# Side-chain mutations in a minibinder against HD_1828

The target is the UPF0125 protein HD_1828 from Haemophilus ducreyi.

Target sequence: MVSESSQIVVEIIYAYPDQYFLKKISLDQPTTIQNVILQSGILAKYTEIDLRINKVGIFSRPAKLTDYVAHGDRIEIYRPLVADPKEIRRKRAAEQAQKA

Starting minibinder sequence: QAIKEALKELKEEVKEYKTNKKLRKKLIKIVKKLIKKLAEKDTKAIKKYFKKFQKEMKEIEEKSSKLSDSDKALLKLGDNIFFLFEQQQ

Structure prediction before any mutation:
Amino acid sequence: MVSESSQIVVEIIYAYPDQYFLKKISLDQPTTIQNVILQSGILAKYTEIDLRINKVGIFSRPAKLTDYVAHGDRIEIYRPLVADPKEIRRKRAAEQAQKA
Amino acid sequence: QAIKEALKELKEEVKEYKTNKKLRKKLIKIVKKLIKKLAEKDTKAIKKYFKKFQKEMKEIEEKSSKLSDSDKALLKLGDNIFFLFEQQQ
Repeated sequence: MVSESSQIVVEIIYAYPDQYFLKKISLDQPTTIQNVILQSGILAKYTEIDLRINKVGIFSRPAKLTDYVAHGDRIEIYRPLVADPKEIRRKRAAEQAQKA
Repeated sequence: QAIKEALKELKEEVKEYKTNKKLRKKLIKIVKKLIKKLAEKDTKAIKKYFKKFQKEMKEIEEKSSKLSDSDKALLKLGDNIFFLFEQQQ
């Protein structure tokens, strides 16, 4: 056998308001999230994606681009949020404490 | 390696770019240099040519109206590849 670690199959998803991208990718070697993204073709297809802004995760949990994927993982690229109510409250609370 | 394959994909996208023939020629040269310098593992040169790619696109925006959709697509694809290259350093 060329590889003793079995083939790894992952999914990559990007949710769009009117459509979404979902692709299964077969990997024959240990692969990071960023390399899955590079191989998927998603960056060329959805040019609004900016990896400095769009966060990534696995099964709705935040992940790093350098994390390795496992068989059965679903890599998610999140749309940027316009506003997060919890973050707005934290920012306002910090601003009030500073002014006080 | 995934960065090399992504640069080959970027090169194909640049070859299909029709909006500005003069820019296309410049970008093809830059992407070819990127692929070569990646094979040579010359990190300084790779960063230099990624920044040159970005500069060519920004110069068009400064000299004319807003970038076209196809201009923005090439710029974003190049920017994402550069960001991921930096993450791997």

All structures and binding effects described here are computed, and none has been measured.

## Round 1: Asn80Val

Asn80Val ranks lower than the starting design, which remains the baseline. In the binder's fourth helix, Asn80 lies against target Leu43 and Leu51 and hydrogen-bonds to the backbone of Ile49 and Leu51. The variant cannot be placed reliably on the target. Valine is hydrophobic enough for the leucines but has no amide, so it probably leaves those backbone groups without a partner.

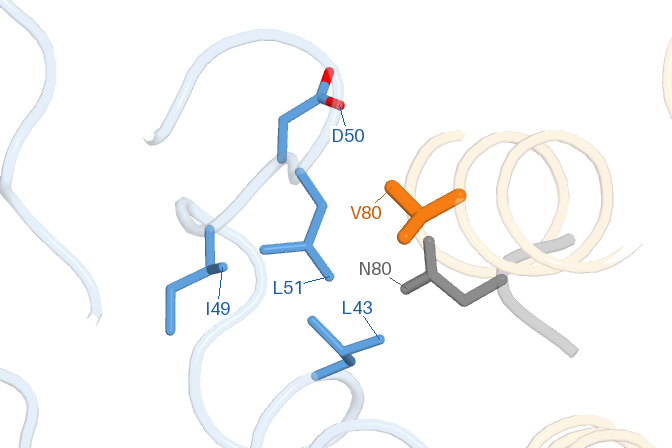
Asn80Val beside target Leu43, Ile49, Asp50 and Leu51, with the old side chain gray, the new one orange and target residues blue. Each close-up shows one of several predicted models, with close polar atoms joined by dashes; the text goes by what most predictions agree on, which may be fewer bonds.

## Round 2: Asp79Tyr, Phe83Lys and Gln88Ser

These three mutations in helix 4 are predicted to be strongly deleterious and are dropped. Binder Asp79 only grazes target Arg52, but Phe83 rests on Leu51, Arg52 and Leu65, and Gln88 hydrogen-bonds to Asn35. The variant's position is uncertain. Putting a positive lysine beside two leucines and an arginine is a plausible cause, though it is not tested separately.

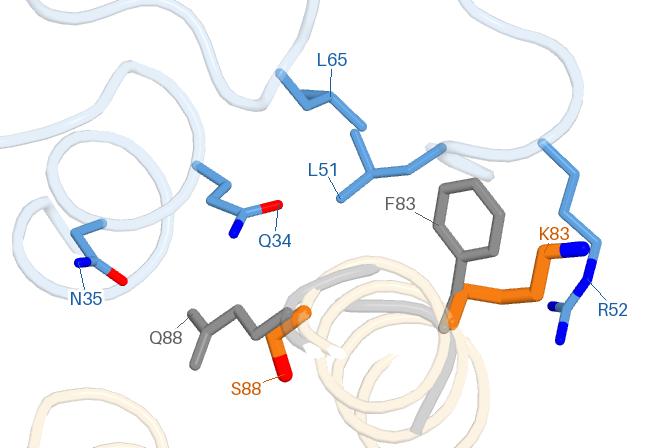
Phe83Lys and Gln88Ser, overlaid on the earlier pose, with target Gln34, Asn35, Leu51, Arg52 and Leu65.

## Round 3: Gln87Leu

With Gln87Leu, predicted affinity is higher, and the variant becomes the baseline. Near the end of helix 4, the glutamine merely brushes target Gln34 and Thr66, whereas leucine settles against Leu65 and Thr66. Binder Gln88 also gains a hydrogen bond to target Gln34. The benefit probably comes from extending the nonpolar surface that neighbouring Phe83 presents to the target.

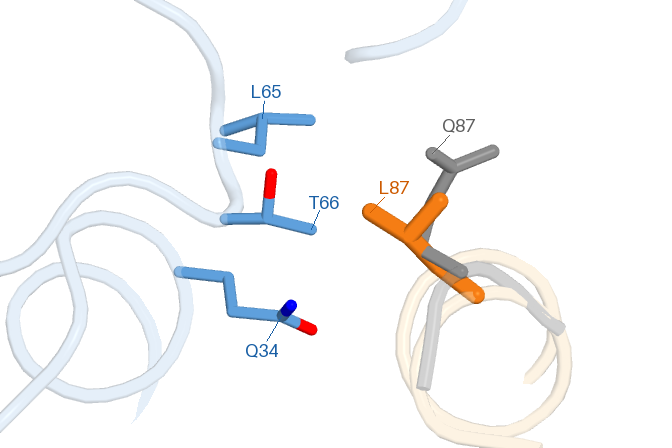
Gln87Leu with target Gln34, Leu65 and Thr66.

## Round 4: Ala2Leu, Ile3Ala and Leu77Tyr

The variant combining Ala2Leu, Ile3Ala and Leu77Tyr is a far poorer predicted binder and is not kept. In helix 1 of the baseline, Ala2 touches target Asn35 and Leu38, and Ile3 also meets Leu38. In helix 4, Leu77 covers target Leu43 and Ala44. No dependable arrangement emerges for the variant. Crowding at positions 2 and 77 or lost packing at position 3 could each be responsible.

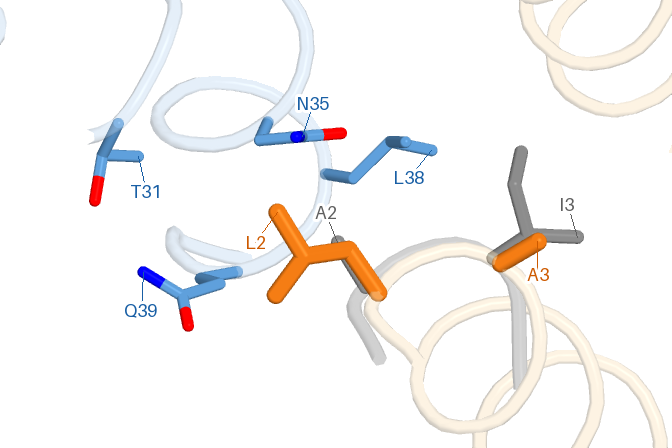
Ala2Leu and Ile3Ala, overlaid on the earlier pose, near target Asn35, Leu38 and Gln39.

## Round 5: Glu9Tyr, Ile81Asp and Gln88His

Together these mutations rank far lower, leaving the baseline unchanged. Binder Glu9, in helix 1, contacts target Ala44, while Ile81 skims Leu38 and Gln88 hydrogen-bonds to Gln34 and Asn35. The modelled complex is too uncertain to show new contacts. Aspartate may be costly in a nonpolar setting, and histidine may not reproduce the amide's bonds.

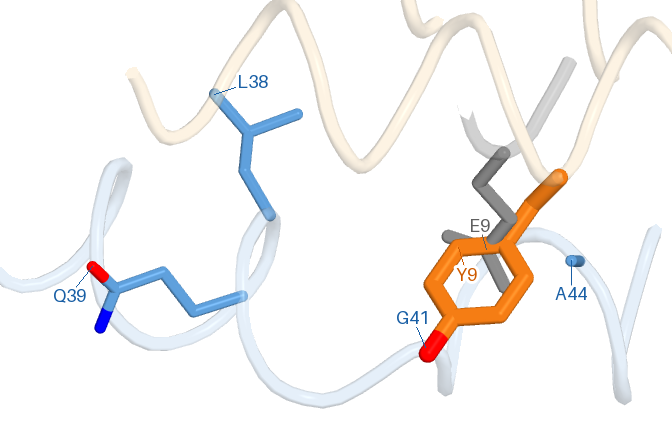
Glu9Tyr with target Leu38, Gln39, Gly41 and Ala44.

## Round 6: Lys11Leu

Lys11Leu is predicted to be neutral and is not carried forward. Neither side chain at this helix 1 position makes lasting contact with the target, which probably explains the indifference. Binder Lys76 picks up a contact with target Ile49, without evident benefit.

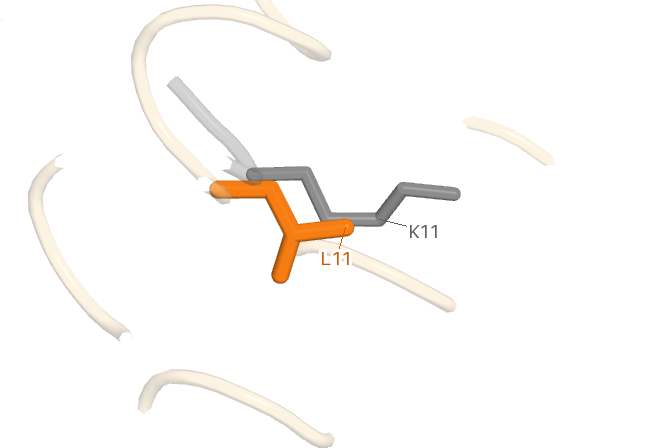
Lys11Leu, with no target residue near enough to draw.

## Round 7: Ala73Pro, Lys76Glu and Gln88Asn

This trio is markedly inferior by the score, so the baseline stands. Binder Ala73 and Lys76 both lean on target Thr47, Lys76 forms a salt bridge with Asp50, and Gln88 bonds to Gln34 and Asn35. The variant has no well-defined placement. Glutamate would turn the salt bridge into a repulsion, and proline could distort helix 4, although neither effect is isolated.

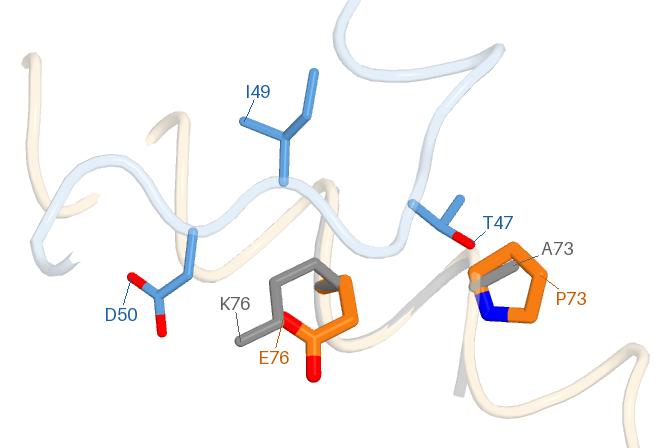
Lys76Glu and Ala73Pro, overlaid on the earlier pose, with target Thr47, Ile49 and Asp50.

## Round 8: Glu9Phe, Glu16Gln and Leu84Val

Glu9Phe, Glu16Gln and Leu84Val yield a better predicted binder, and all three enter the baseline. Binder position 9 exchanges its contact with target Ala44 for packing against Ser40 and Gly41, where the absence of a glycine side chain may let a ring lie close. Val84 keeps the leucine's contacts with target Gln34 and Leu38 but no longer reaches Leu51. Position 16 stays clear of the target.

Elsewhere, binder Glu5 gains contact with target Gln39, while Lys76 loses Thr47 and Leu87 loses Leu65 and Thr66. With gains and losses so mixed, no single mutation can be credited.

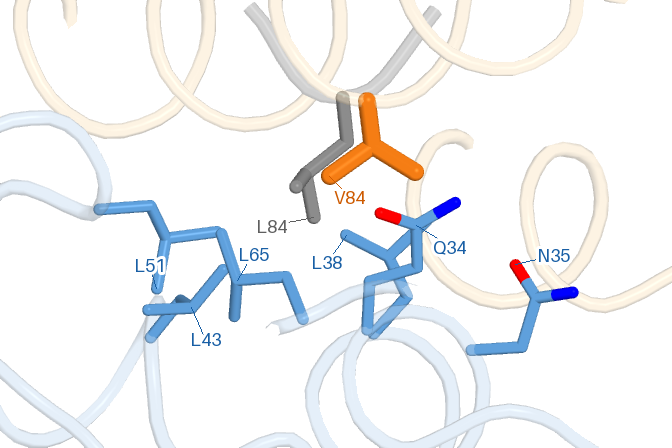
Leu84Val with target Gln34, Leu38, Leu43 and Leu51.

## Round 9: Ala6Val, Glu13Phe and Leu77Tyr

Predicted affinity is much lower with these three mutations, and they are discarded. In the baseline, binder Ala6 sits against target Leu38, Glu13 against Ala44, and Leu77 against Leu43 and Ala44. Every replacement is bulkier, and the variant finds no convincing fit. Tyr77 also features in round 4, suggesting limited room there, but both rounds include other changes.

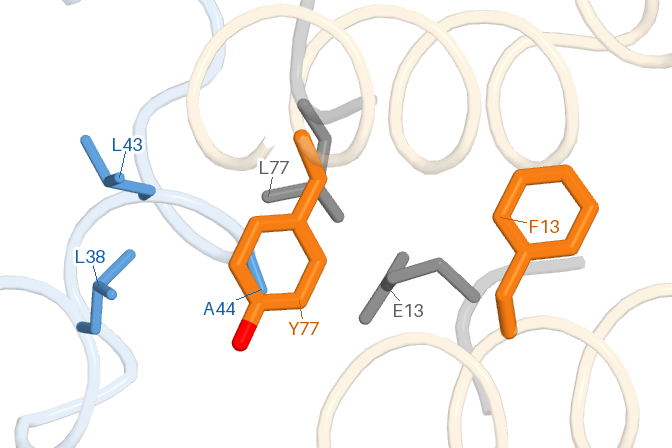
Leu77Tyr and Glu13Phe with target Leu38, Leu43 and Ala44.

## Round 10: Ala2Gln, Ile3Gln and Phe83Arg

The variant carrying these mutations ranks far below the baseline and is set aside. Binder Ala2 and Ile3 share target Leu38, with Ala2 also touching Asn35, while Phe83 lies on Leu51 and Arg52. The variant's contacts cannot be assigned with confidence. Polar or charged groups replace nonpolar ones at both ends of the interface, which probably suits the target's leucines poorly.

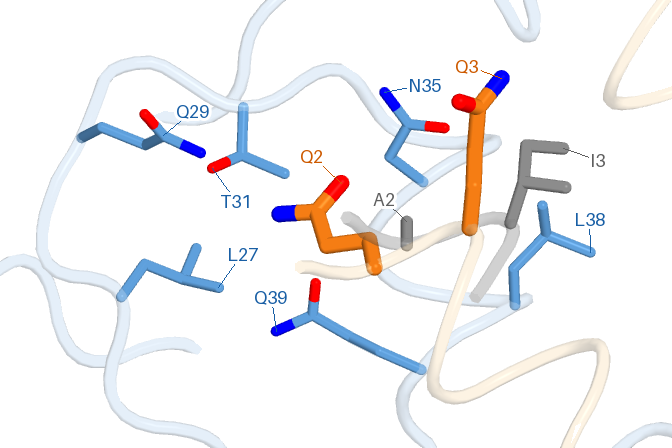
Ala2Gln and Ile3Gln, overlaid on the earlier pose, near target Asn35, Leu38 and Gln39.

## Round 11: Ala2Ser, Glu13Lys and Gln88Asn

This combination is superior by the score and becomes the baseline. Binder Ser2 gives up alanine's contact with target Leu38 but stays against Asn35, hydrogen-bonding to its backbone and to Gln39. Lys13 hydrogen-bonds to the backbone of target Ala44, which glutamate only rested against. Asn88 bonds to both Gln34 and Asn35, where the preceding glutamine bonded to Asn35 alone. Binder Leu87 also regains target Leu65 and meets Gln34.

The added hydrogen bonds may jointly explain the gain. Since Asn88 is tolerated here, the result of round 7 more likely stems from Pro73 or Glu76.

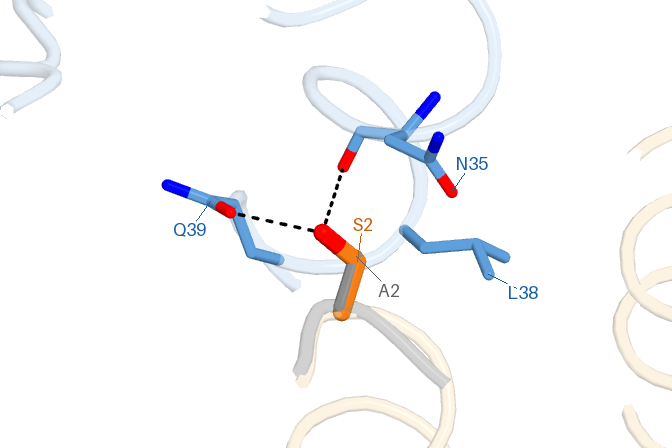
Ala2Ser with target Asn35, Leu38 and Gln39.

## Round 12: Glu5Ile, Arg24Lys and Lys41Gly

These mutations leave predicted affinity essentially unchanged, and the baseline is retained. Binder Ile5 lies against target Gln39 just as glutamate does, suggesting that this contact needs no charge. Position 24 in helix 2 and position 41 in a binder loop have no persistent target contact before or after.

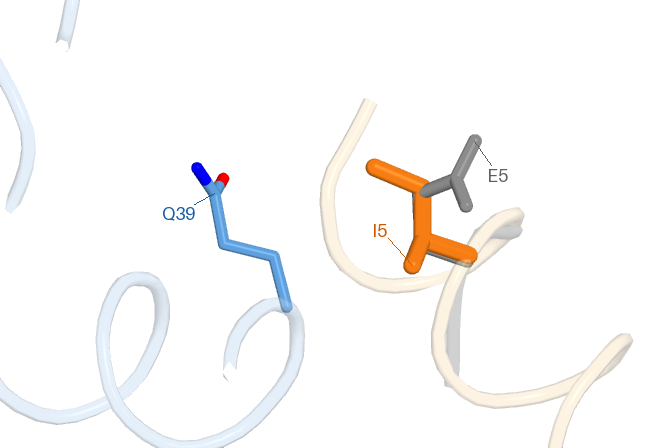
Glu5Ile beside target Gln39.

## Round 13: Ser2Gln

Ser2Gln is predicted to be strongly deleterious and is rejected. Glutamine still touches target Asn35, but serine's hydrogen bonds to the Asn35 backbone and Gln39 disappear. Along helix 1, binder Ile3 loses target Leu38, Glu5 loses Gln39, and Phe9 loses Ser40. A new salt bridge from binder Glu86 to target Arg52 does not compensate. The longer side chain appears to prop helix 1 away from the target.

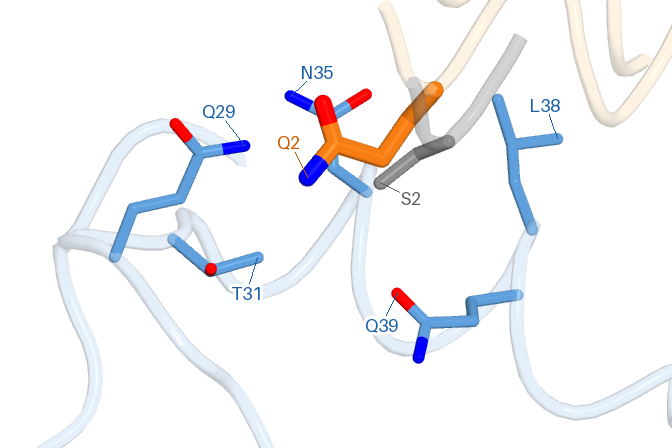
Ser2Gln with target Asn35, Leu38 and Gln39.

## Round 14: Glu5Asp, Lys13Glu and Phe83Asp

These three acidic replacements make a much poorer predicted binder, and none is kept. In the baseline, binder Glu5 contacts target Gln39, Lys13 bonds to the Ala44 backbone, and Phe83 covers Leu51 and Arg52. How the variant would sit is unresolved. Glutamate cannot donate lysine's hydrogen bond, and aspartate, although opposite in charge to Arg52, offers Leu51 little nonpolar surface.

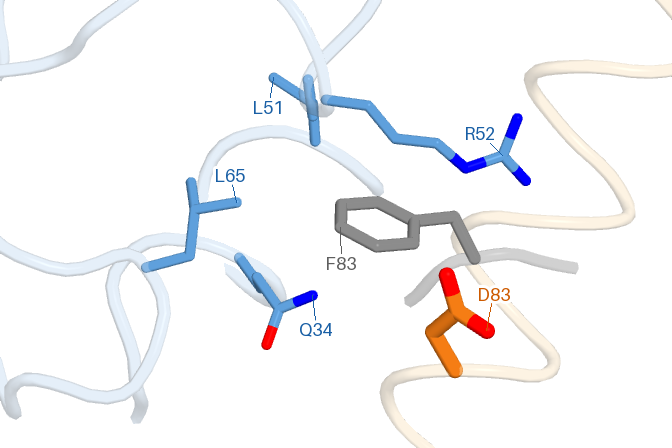
Phe83Asp with target Gln34, Leu51, Arg52 and Leu65.

## Round 15: Phe83Arg

On its own, Phe83Arg ranks lower, so phenylalanine stays. The binder's new arginine still touches target Arg52, but brings a like charge close to it and loses the contact with Leu51. Binder Leu87 also parts from target Leu65. Lysine and aspartate at position 83 likewise occur in lower-ranked variants, so lost hydrophobic packing is the likeliest common explanation, with repulsion perhaps adding to it here.

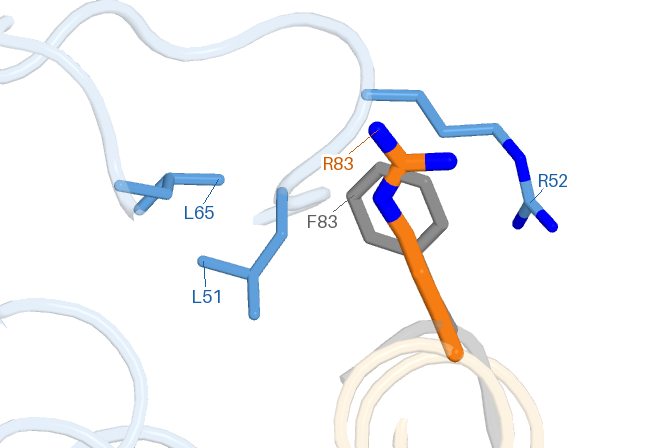
Phe83Arg with target Leu51, Arg52 and Leu65.

## Round 16: Ser2Asn, Asn80Phe and Val84Ala

Predicted affinity is far lower for this set, which is not adopted. It replaces binder Ser2, bonded to target Asn35 and Gln39; Asn80, bonded to the Ile49 and Leu51 backbone; and Val84, nestled against Gln34 and Leu38. No trustworthy complex results. The outcome agrees with rounds 1 and 13, in which removing the amide at position 80 or enlarging position 2 is unfavorable by itself.

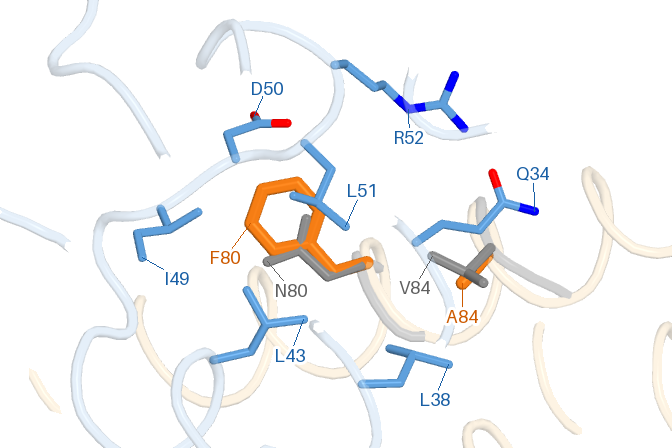
Asn80Phe and Val84Ala, overlaid on the earlier pose, with target Gln34, Leu38, Leu43, Ile49 and Leu51.

## Round 17: Ser2Ala, Phe9Asp and Lys13Ala

Taken together, these helix 1 mutations are predicted to be neutral, and the baseline holds. Binder Ala2 lacks serine's hydrogen bonds but rests on target Asn35 and Leu38. Asp9 only grazes Leu38, Gly41 and Ala44, in place of phenylalanine's packing on Ser40 and Gly41, and Ala13 loses the bond to Ala44.

The contacts do not explain why these losses cost so little. The result cautions against crediting Phe9, Ser2 or Lys13 for earlier gains, and suggests that size matters more than hydrogen bonding at position 2.

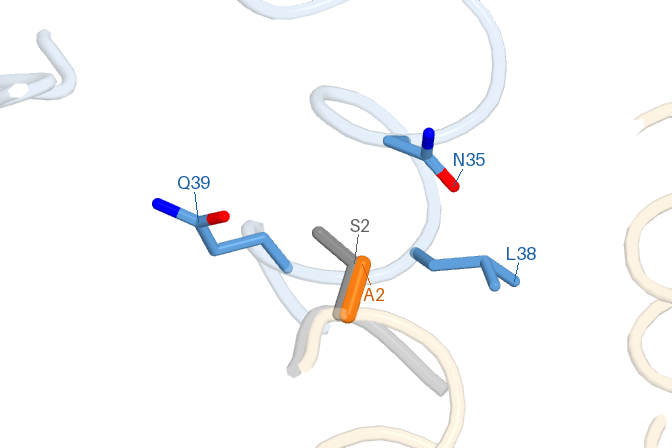
Ser2Ala with target Asn35, Leu38 and Gln39.

## Round 18: Glu5Met, Leu77Glu and Ile81Met

This variant is far inferior by the score and does not replace the baseline. Binder Glu5 contacts target Gln39, Leu77 covers Leu43 and Ala44, and Ile81 lightly touches Leu38. The variant's placement is unreliable. A carboxylate at position 77, facing nonpolar target residues, is the most plausible cause, though the methionines may contribute.

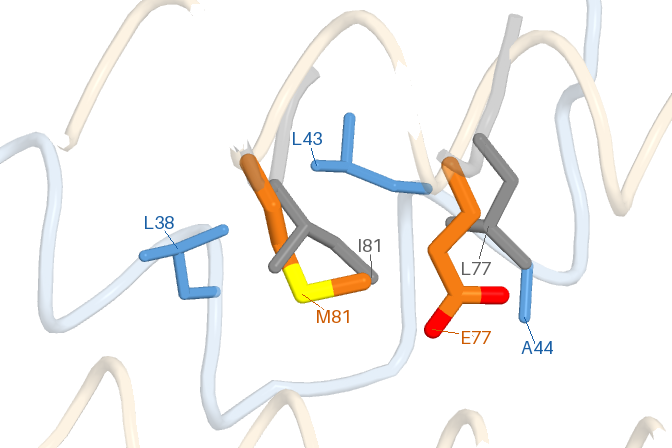
Leu77Glu and Ile81Met with target Leu38, Leu43 and Ala44.

## The final design

The best design is the baseline established in round 11. It carries Ala2Ser, Glu9Phe, Glu13Lys, Glu16Gln, Leu84Val, Gln87Leu and Gln88Asn, ranks far higher than the starting design, and has a confidently predicted interface.

Final sequence: QSIKEALKFLKEKVKQYKTNKKLRKKLIKIVKKLIKKLAEKDTKAIKKYFKKFQKEMKEIEEKSSKLSDSDKALLKLGDNIFFVFELNQ

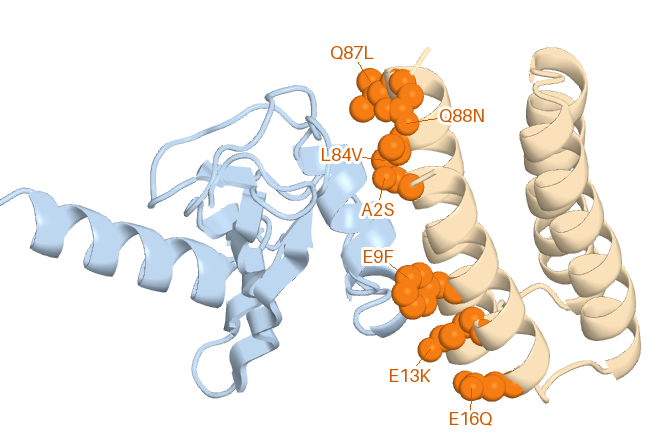
The final complex, with the target pale blue, the binder pale orange and side chains that differ from the start as orange spheres.

## What the predictions favor

Binder helices 4 and 1 carry the interface. In helix 4, single mutations support asparagine at position 80 to pair with the target backbone at Ile49 and Leu51, phenylalanine at 83 over Leu51 and Arg52, and leucine at 87 near Leu65. Combined mutations suggest, less firmly, keeping Leu77 against target Leu43 and Ala44, Lys76 opposite Asp50, a medium-sized aliphatic residue at 84 against Leu38, and an amide at 88 for Gln34 and Asn35.

In helix 1, the predictions favor a small residue, serine or alanine, at position 2 beside target Asn35, with nonpolar Ile3 and Ala6 against Leu38. Positions 5, 9 and 13 appear more permissive, and the changes tried at 11, 24 and 41, away from the target, make little difference.

The predictions most clearly disfavor a long side chain at position 2, loss of the amide at 80, and charge at 83. Charge or extra bulk at 77, an acid at 76 or 81, and proline at 73 also appear best avoided, although each is seen only alongside other mutations.